# Fitting a nanobody to a charged face of a DUF6974 protein

A surface that mixes long, charged side chains with a few greasy ones poses an awkward chemical problem: a binder has to cover enough nonpolar area while compensating the polar groups it takes out of water. The target here was such a case, a DUF6974 domain-containing protein from a Rhodobacterales bacterium, and the binder was a 115-residue nanobody (VHH). Every structure and every effect on binding below was computed, and none was measured.

Target sequence: MDTLLISYTTVDFRTKTEMELALRRWDENKEKWLKKFKDAGMTSNINTQIWNKEGVFRIGRIFMYKDEKAFIACQKIFREFENENSDINRKISSSRGIVLDENILT

Starting nanobody: QVQLQESGGGLVQPGGSLRLSCAASGSVSSILEVGWYRQPPGKQREWVATITNDGTIDYADSVKGRFAISRDNAKNTVYLQMNDLKPEDTAVYYCNAITIVEDSWGQGTQVTVSS

Predicted complex (target, then binder):
């Protein structure tokens, strides 16, 4: 898998109910979004629930991109996603890294 | 790192126009995309328009035909020309610059369209 760039995103919700709604809506619609992301050059997506601190309603998302062009193309898709989900109050924080080294231990 | 400063906001009557500016400084050659976002009162921030480093432009449906994004590379400044303004365009407008490793946001400029 040729991954150049990885994005590390956290999404914070004010309530558990808002987080659960977001997770269900993703499960219901993810085939549409994952197809768009794949066609634009995203190579992988991993979603986690971050919960090791009480009172925190947070999901973690990892996005992996083939190259810089894939990352730019996916930004348009993320904007479409955000517009379709603007009814869910959430705070998004992202960091990115260029892959320096990858070690697969399987 | 990239620093951004918005300007040009203000109070305007419906049907009026404003031009917002987003001046970039710092590592400006690393910018891949500049965007305008807005946060209406009591609502979440929403995307308005983007321009990529190669000049590709895109708009949210709610502003197509009324807003125009442009760039002056000599001044490292991106503009948002807002025409035919409506009360629902009232918001704090933010510019955003994306590099391969980070996002940068300005502090915002208030646009108020009074009825």
């Amino acid at each position: 898998m040729d991954t150049l760039l990885i994005s590390y995103t956290t999404v914070d919700f004010r309530t558990k109910t808002e987080m659960e709604l977001a997770l269900r809506r993703w499960d219901e619609n993810k085939e549409k979004w994952l197809k768009k992301f794949k066609d634009a050059g995203m190579t992988s997506n991993i979603n986690t629930q971050i919960w090791n601190k009480e009172g925190v309603f947070r999901i973690g998302r990892i996005f992996m991109y083939k190259d810089e062009k894939a990352f730019i193309a996916c930004q348009k898709i993320f904007r479409e996603f955000e517009n379709e989900n603007s009814d869910i109050n959430r705070k998004i924080s992202s960091s990115r890294g260029i892959v320096l080294d990858e070690n697969i231990l399987t | 790192q990239v620093q951004l400063q918005e300007s040009g906001g203000g109070l305007v009557q419906p049907g009026g126009s404003l031009r917002l500016s987003c001046a970039a400084s710092g590592s400006v050659s690393s910018i891949l995309e500049v965007g305008w976002y807005r946060q209406p009162p009591g609502k979440q921030r929403e995307w308005v328009a983007t321009i990529t480093n190669d000049g590709t432009i895109d708009y949210a449906d709610s502003v197509k035909g009324r807003f125009a994004i442009s760039r002056d590379n000599a001044k490292n400044t991106v503009y948002l020309q807002m025409n035919d303004l409506k009360p629902e365009d009232t918001a704090v407008y933010y510019c955003n610059a994306i590099t391969i490793v980070e996002d940068s946001w300005g502090q915002g400029t208030q646009v108020t369209v009074s009825s």

Residues are numbered sequentially along each chain, without an antibody numbering scheme. Each variant was made from the best design so far and compared with it.

## The binder's CDR loops

The starting design had no reliable predicted position on the target, so its residues had no contacts worth trusting. That included Val101 in CDR3, where the first variant, Val101Leu, added one carbon. This substitution was expected to leave the complex about as strong as before. The placement stayed uncertain, and the starting design was kept.

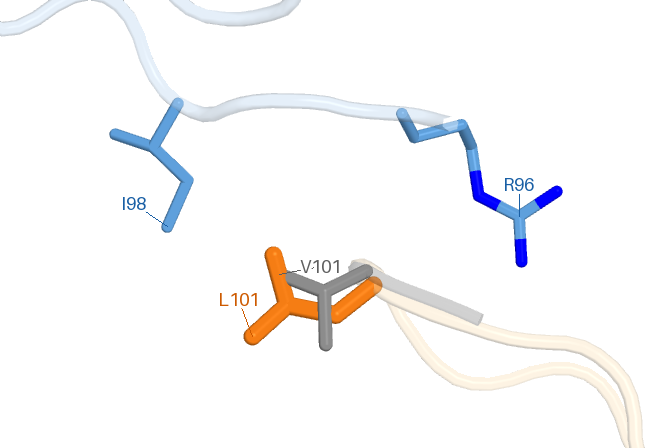
Val101Leu near target Arg96 and Ile98, with the old side chain in gray, the new one in orange and target residues in blue. Dashes in these pictures mark polar contacts in a single prediction; the text counts only contacts that most of the models share.

Ile100Trp put a large aromatic ring at the neighboring CDR3 position, which also had no established partner. For predicted binding, it was harmful. Tryptophan offers plenty of surface but needs room, and no dependable model emerged to show whether it had any.

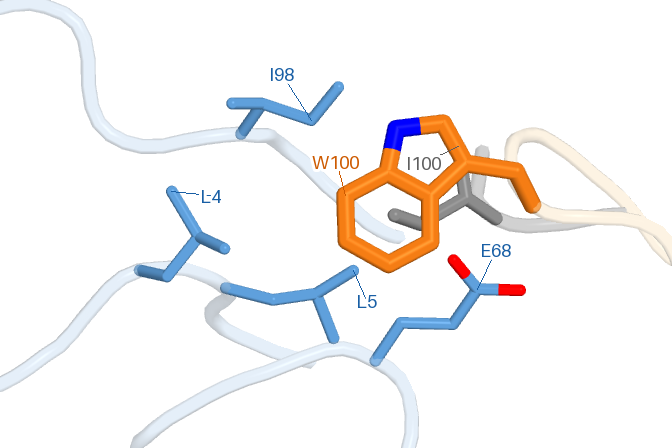
Ile100Trp with target Leu4, Leu5, Glu68 and Ile98.

Thr50Leu, in CDR2, traded a small hydroxyl-bearing residue with no known contacts for a larger, purely nonpolar one. The modelled interaction lost strength against the starting design. Leucine cannot form a side-chain hydrogen bond, but the docking was too uncertain to blame that.

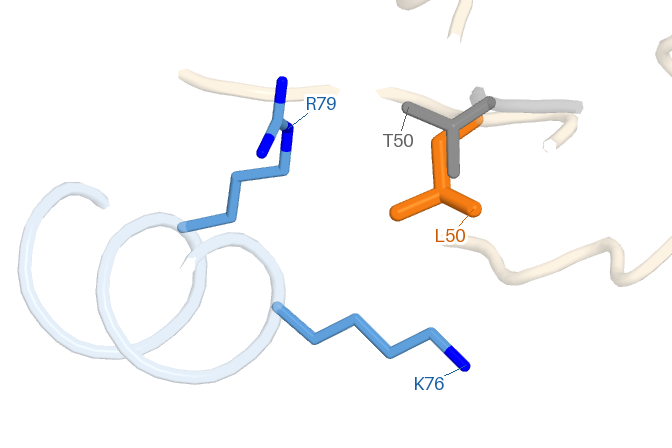
Thr50Leu with target Lys76 and Arg79.

Thr52Ile/Thr99Trp replaced a threonine in CDR2 and another in CDR3, neither with an assignable contact. The pair was expected to lower affinity for the target. The added hydrophobic surface did not settle the binder anywhere, and the two effects could not be separated.

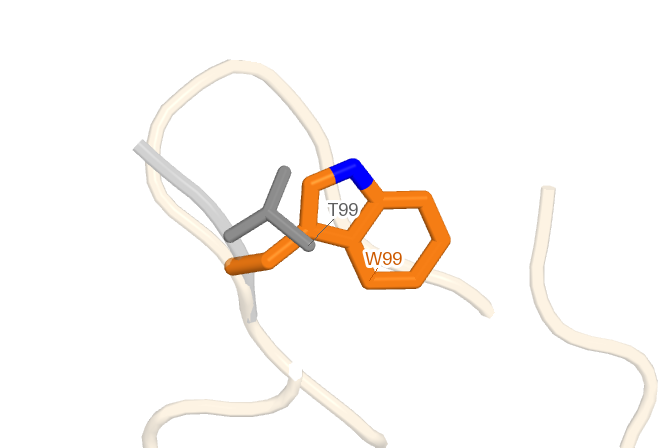
Thr99Trp, with no target residue close enough to be drawn.

Ile100Tyr tested a smaller, more polar ring in place of the same unanchored isoleucine. Its computed effect on binding was detrimental. Both aromatics had now fared worse than isoleucine, suggesting a preference for a compact aliphatic residue, although no reliable contacts backed that up.

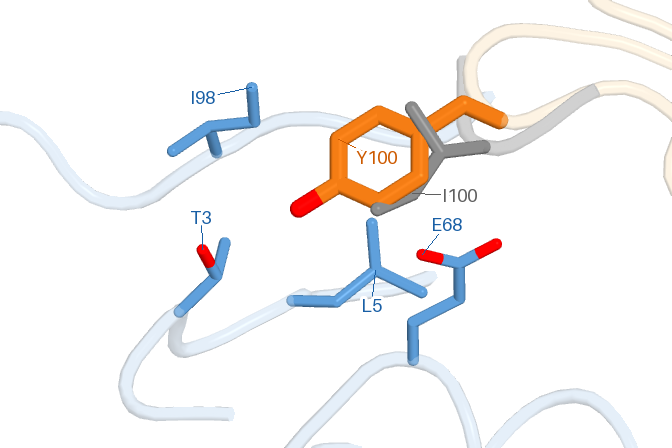
Ile100Tyr with target Thr3, Leu5, Glu68 and Ile98.

Thr50Tyr/Asp103Gln enlarged a CDR2 residue and removed a negative charge from CDR3, again at positions without defined partners. The combination was expected to weaken the complex. The binder's orientation remained unresolved, so either substitution could have been responsible.

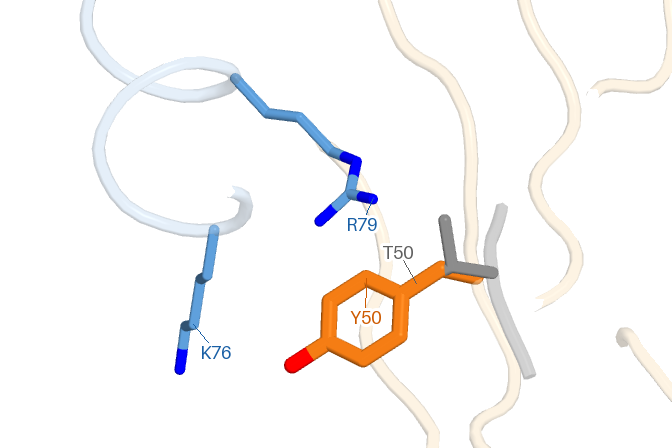
Thr50Tyr with target Lys76 and Arg79.

Leu32Phe/Thr50Ser brought a ring into CDR1 and trimmed a methyl group from CDR2, where neither original residue had a trustworthy contact. In the prediction, this hurt binding. Serine retained the hydroxyl, but with a second substitution present and no firm placement, that said little about position 50.

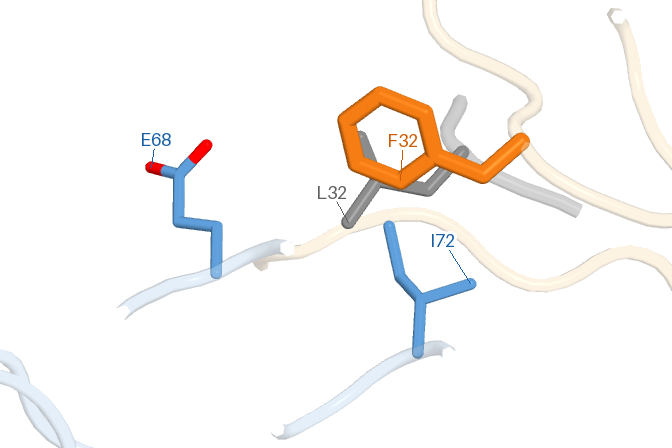
Leu32Phe with target Glu68 and Ile72.

Leu32Ile/Asp103Ser moved the branch point of the CDR1 side chain and neutralized the CDR3 aspartate, both still without known partners. The predicted interaction came out weaker than that of the starting design. No credible interface appeared to explain why.

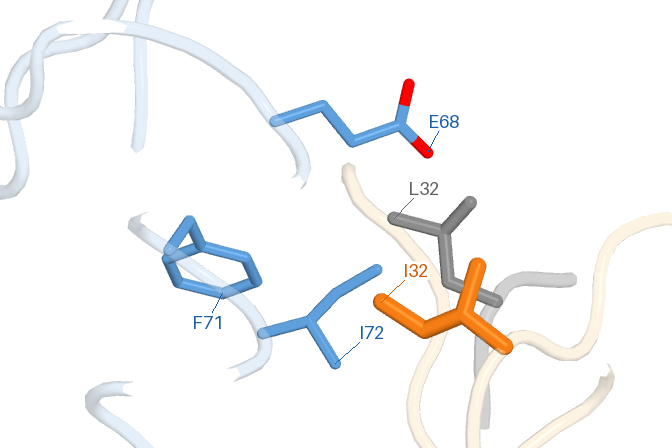
Leu32Ile with target Glu68, Phe71 and Ile72.

Thr50Lys/Glu102Tyr added a positive charge to CDR2 and exchanged a CDR3 acid for a ring; the old residues had no dependable contacts. Together they were expected to reduce affinity. A more positive binder might suit the target's lysines and arginines poorly, but with the docking still ambiguous that was only a guess.

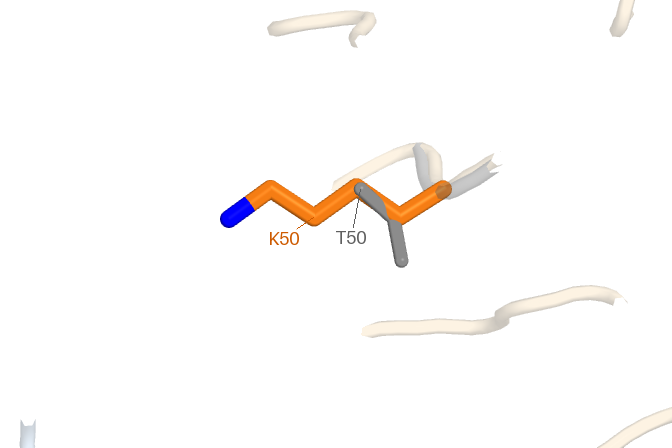
Thr50Lys, with the old binder overlaid on the new pose and no target residue near enough to draw.

## CDR2 and CDR3 facing the target's helix and strand

Asp58Gln/Val101Leu combined a longer, neutral side chain in CDR2 with the leucine tried earlier. Neither Asp58 nor Val101 had an identifiable partner. The predicted effect on binding was strongly favorable, and this became the best design so far.

The nanobody now had a well-defined position. Its Gln58 hydrogen-bonded to the backbone of target Lys76 and lay against Lys76 and Arg79 on a helical face, while its Leu101 rested on target Ile98 in a strand. Since Val101Leu alone had changed little, Asp58Gln made the difference in this background, though it may have needed the leucine. An aspartate might look like the natural match for two basic residues, but glutamine reaches farther and can donate a hydrogen bond to a backbone carbonyl, which plausibly mattered more.

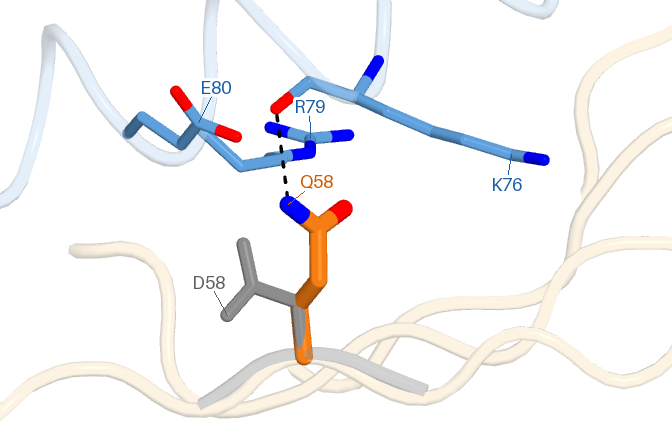
Asp58Gln with target Lys76, Arg79 and Glu80, the old binder overlaid on the new pose.

Thr52Phe was built on that design, in which binder Thr52 touched target Lys76. The substitution was expected to strengthen the complex greatly, and it was carried forward. The ring covered target Gln75 as well as Lys76. Elsewhere, binder Glu33 gained a hydrogen bond and packing with Gln75, and framework Gln44 met target Asn89. Lysine and glutamine have nonpolar stems beneath their polar tips, and a flat ring lying across them probably helped seat the whole binder.

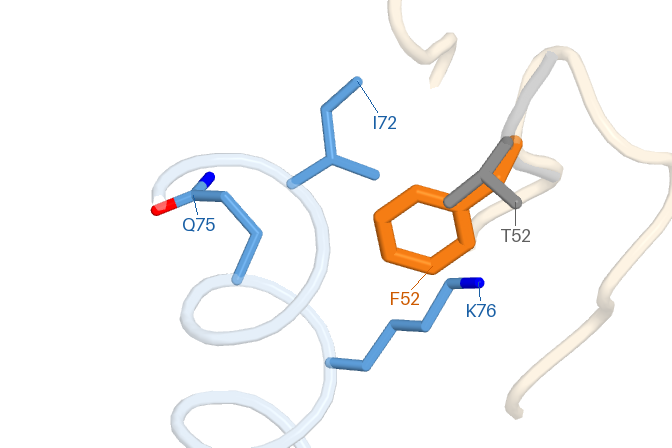
Thr52Phe with target Ile72, Gln75 and Lys76.

Phe52Thr/Leu101Val restored two starting residues, removing the ring from target Gln75 and Lys76 and shortening the side chain on target Ile98. For modelled binding this was very harmful, and the variant was dropped. Thr52 reached only Lys76, and Val101 merely grazed target Arg96 and Ile98. Binder Leu32 also lost target Phe71, and Glu33 lost its contacts with Gln75. The previous variant had shown that the ring alone could account for a large difference, so the leucine's share remained unclear.

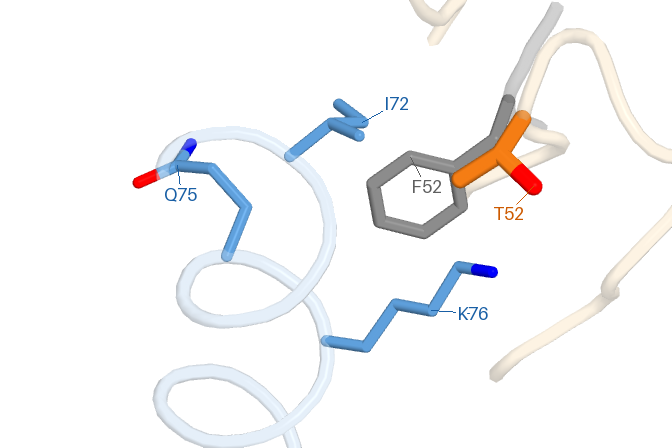
Phe52Thr with target Ile72, Gln75 and Lys76.

## Around target Phe71, Gln75 and Arg79

Glu33Met/Val34Met changed two adjacent CDR1 residues in the Phe52 design. Binder Glu33 had hydrogen-bonded to and packed against target Gln75 and formed a salt bridge with Arg79, whereas Val34 had no consistent target contact. The predicted interaction gained strength, making this the best design so far.

Met33 kept only the packing against Gln75, and Met34 made no lasting contact. Perhaps the glutamate's polar bonds had not repaid the cost of pulling its charge out of water, or perhaps Met34 helped from within the nanobody. The contacts did not explain the gain, and neither methionine was tested alone.

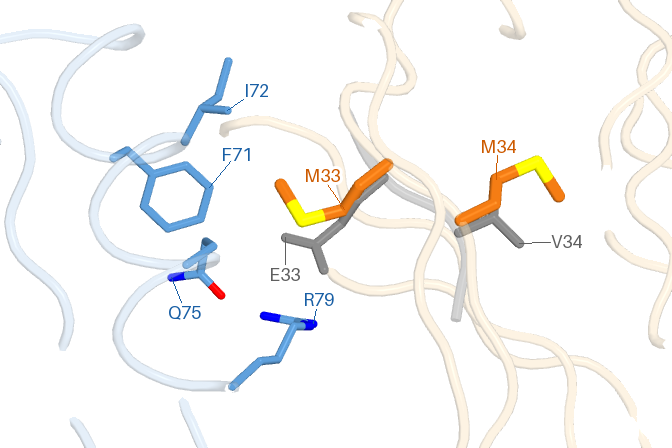
Glu33Met/Val34Met with target Phe71, Ile72, Gln75 and Arg79.

Thr50Tyr was then tried by itself, at a point when binder Thr50 both hydrogen-bonded to target Arg79 and lay against it. It was expected to lower affinity, and threonine stayed. Tyrosine still touched Arg79 but lost the hydrogen bond. The framework suffered too, as Tyr37 lost its own bond to Arg79 and Gln44 came away from target Asn89. The ring probably crowded a closely fitted arginine. A need for threonine's particular size and hydroxyl would also fit the earlier leucine, serine and lysine variants, though those were much weaker evidence.

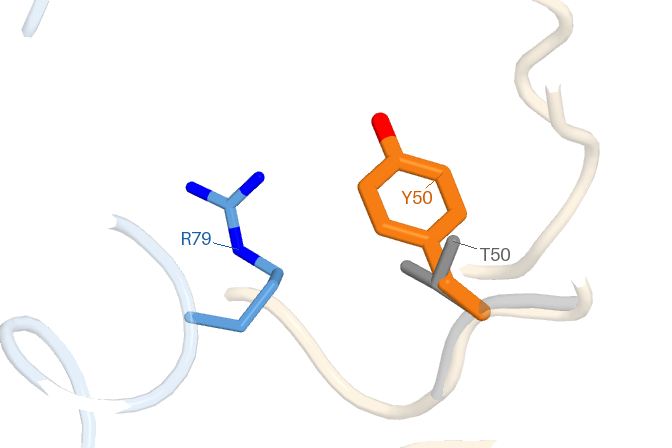
Thr50Tyr with target Arg79.

Ile98Thr altered the binder's own Ile98, a CDR3 residue that sat against target Phe71. The computed effect on binding was essentially neutral, so isoleucine was retained. Threonine still touched Phe71, suggesting that a smaller beta-branched side chain was enough for this contact.

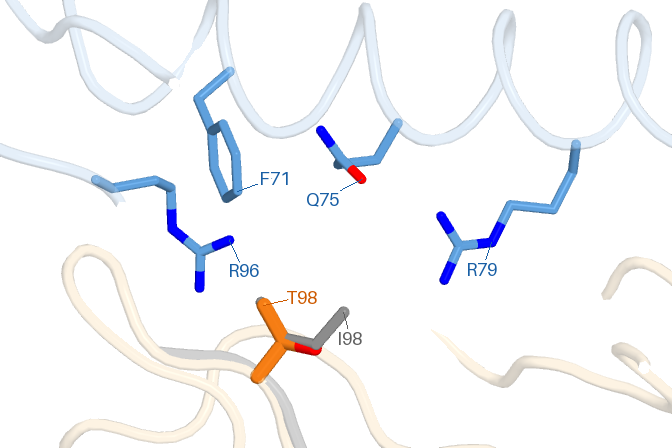
Binder Ile98Thr with target Phe71, Gln75, Arg79 and Arg96.

Gln58His replaced the binder glutamine that bonded to the backbone of target Lys76 and leaned on Lys76 and Arg79. It was expected to weaken the complex, and was not kept. Histidine preserved the packing but not the backbone hydrogen bond, and the binder's Tyr37 and Gln44 again lost target Arg79 and Asn89, respectively. Taken with the original aspartate, this suggested that the position needed glutamine's flexible reach and well-placed donor, beyond simple polarity.

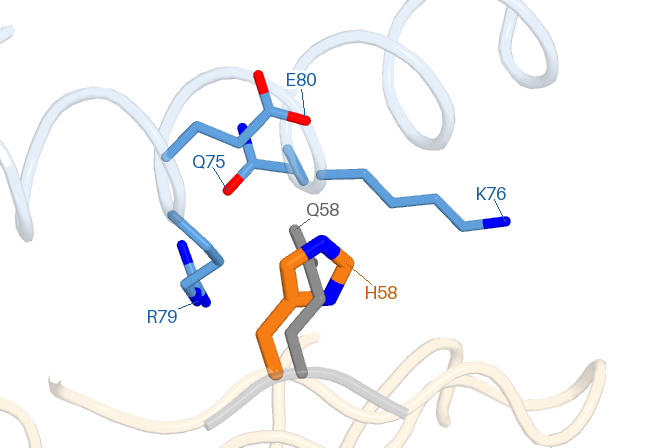
Gln58His with target Gln75, Lys76, Arg79 and Glu80.

Met33Glu/Phe52Thr reverted the methionine lying on target Gln75 and the ring that by then spanned Gln75, Lys76 and Arg79. The prediction was a large loss of binding. Glu33 recovered its salt bridge with Arg79, but Thr52 touched only Lys76. Farther away, binder Gln44 lost target Asn89 and Arg90, and Ile100 lost target Phe71. The two reversions could not be separated here, but the result matched the earlier value of Phe52, and the restored salt bridge did not compensate.

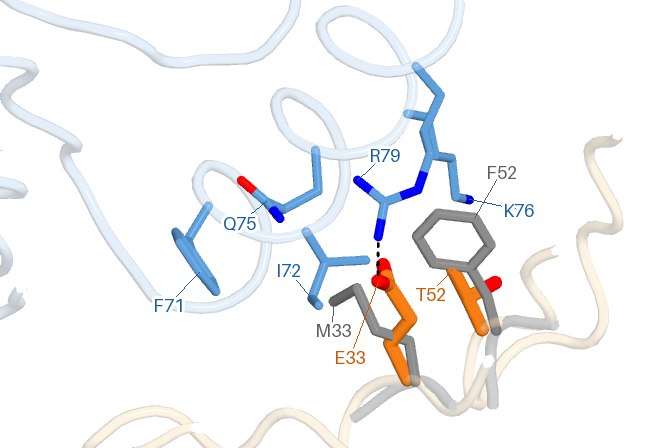
Met33Glu/Phe52Thr with target Phe71, Ile72, Gln75, Lys76 and Arg79.

## The whole interface

The best design overall carried Glu33Met/Val34Met/Thr52Phe/Asp58Gln/Val101Leu. It had a confidently modelled interface and was predicted to bind far better than the starting nanobody.

Final sequence: QVQLQESGGGLVQPGGSLRLSCAASGSVSSILMMGWYRQPPGKQREWVATIFNDGTIQYADSVKGRFAISRDNAKNTVYLQMNDLKPEDTAVYYCNAITILEDSWGQGTQVTVSS

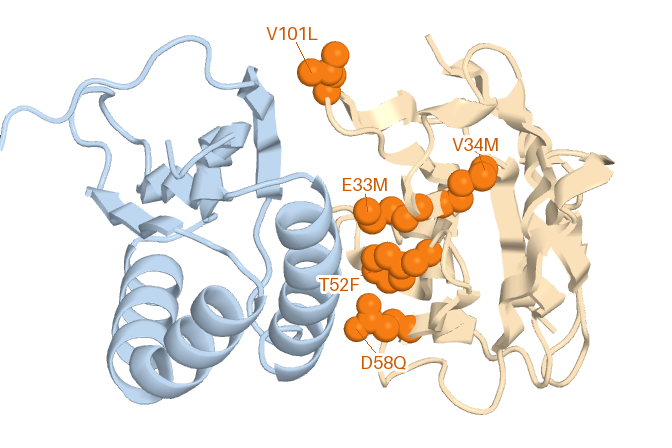
The final complex, with the target in pale blue, the binder in pale orange and the side chains that differ from the start as orange spheres.

The predictions favored an interface centered on target Gln75, Lys76 and Arg79. The clearest preferences in the binder were an aromatic ring at 52 to cover their stems, glutamine at 58 to reach the Lys76 backbone, and a small threonine at 50 to bond with Arg79 alongside Tyr37. Methionines at 33 and 34 were favored as a pair. Around this center, binder Asp54 and Thr56 engaged Lys76, Trp47 lay on Arg79 and Glu82, Tyr59 and Asp61 bonded to Asn83, and Gln44 touched the target's Asn89 to Lys91 stretch, though none of these positions was varied.

Aliphatic side chains served the rest of the modelled site. Binder Leu32 and Ile100 met target Phe71 and its neighbors, Leu101 covered target Ile98, and binder position 98 accepted either isoleucine or threonine. Target Arg96 was held by CDR3 backbone hydrogen bonds and a salt bridge from Asp103.

The predictions argued against bulk at binder position 50, threonine at 52, aspartate or histidine at 58 and, less certainly, aromatics at 100. On this charged face they favored close packing and accurately placed hydrogen bonds over adding an opposite charge wherever one might fit.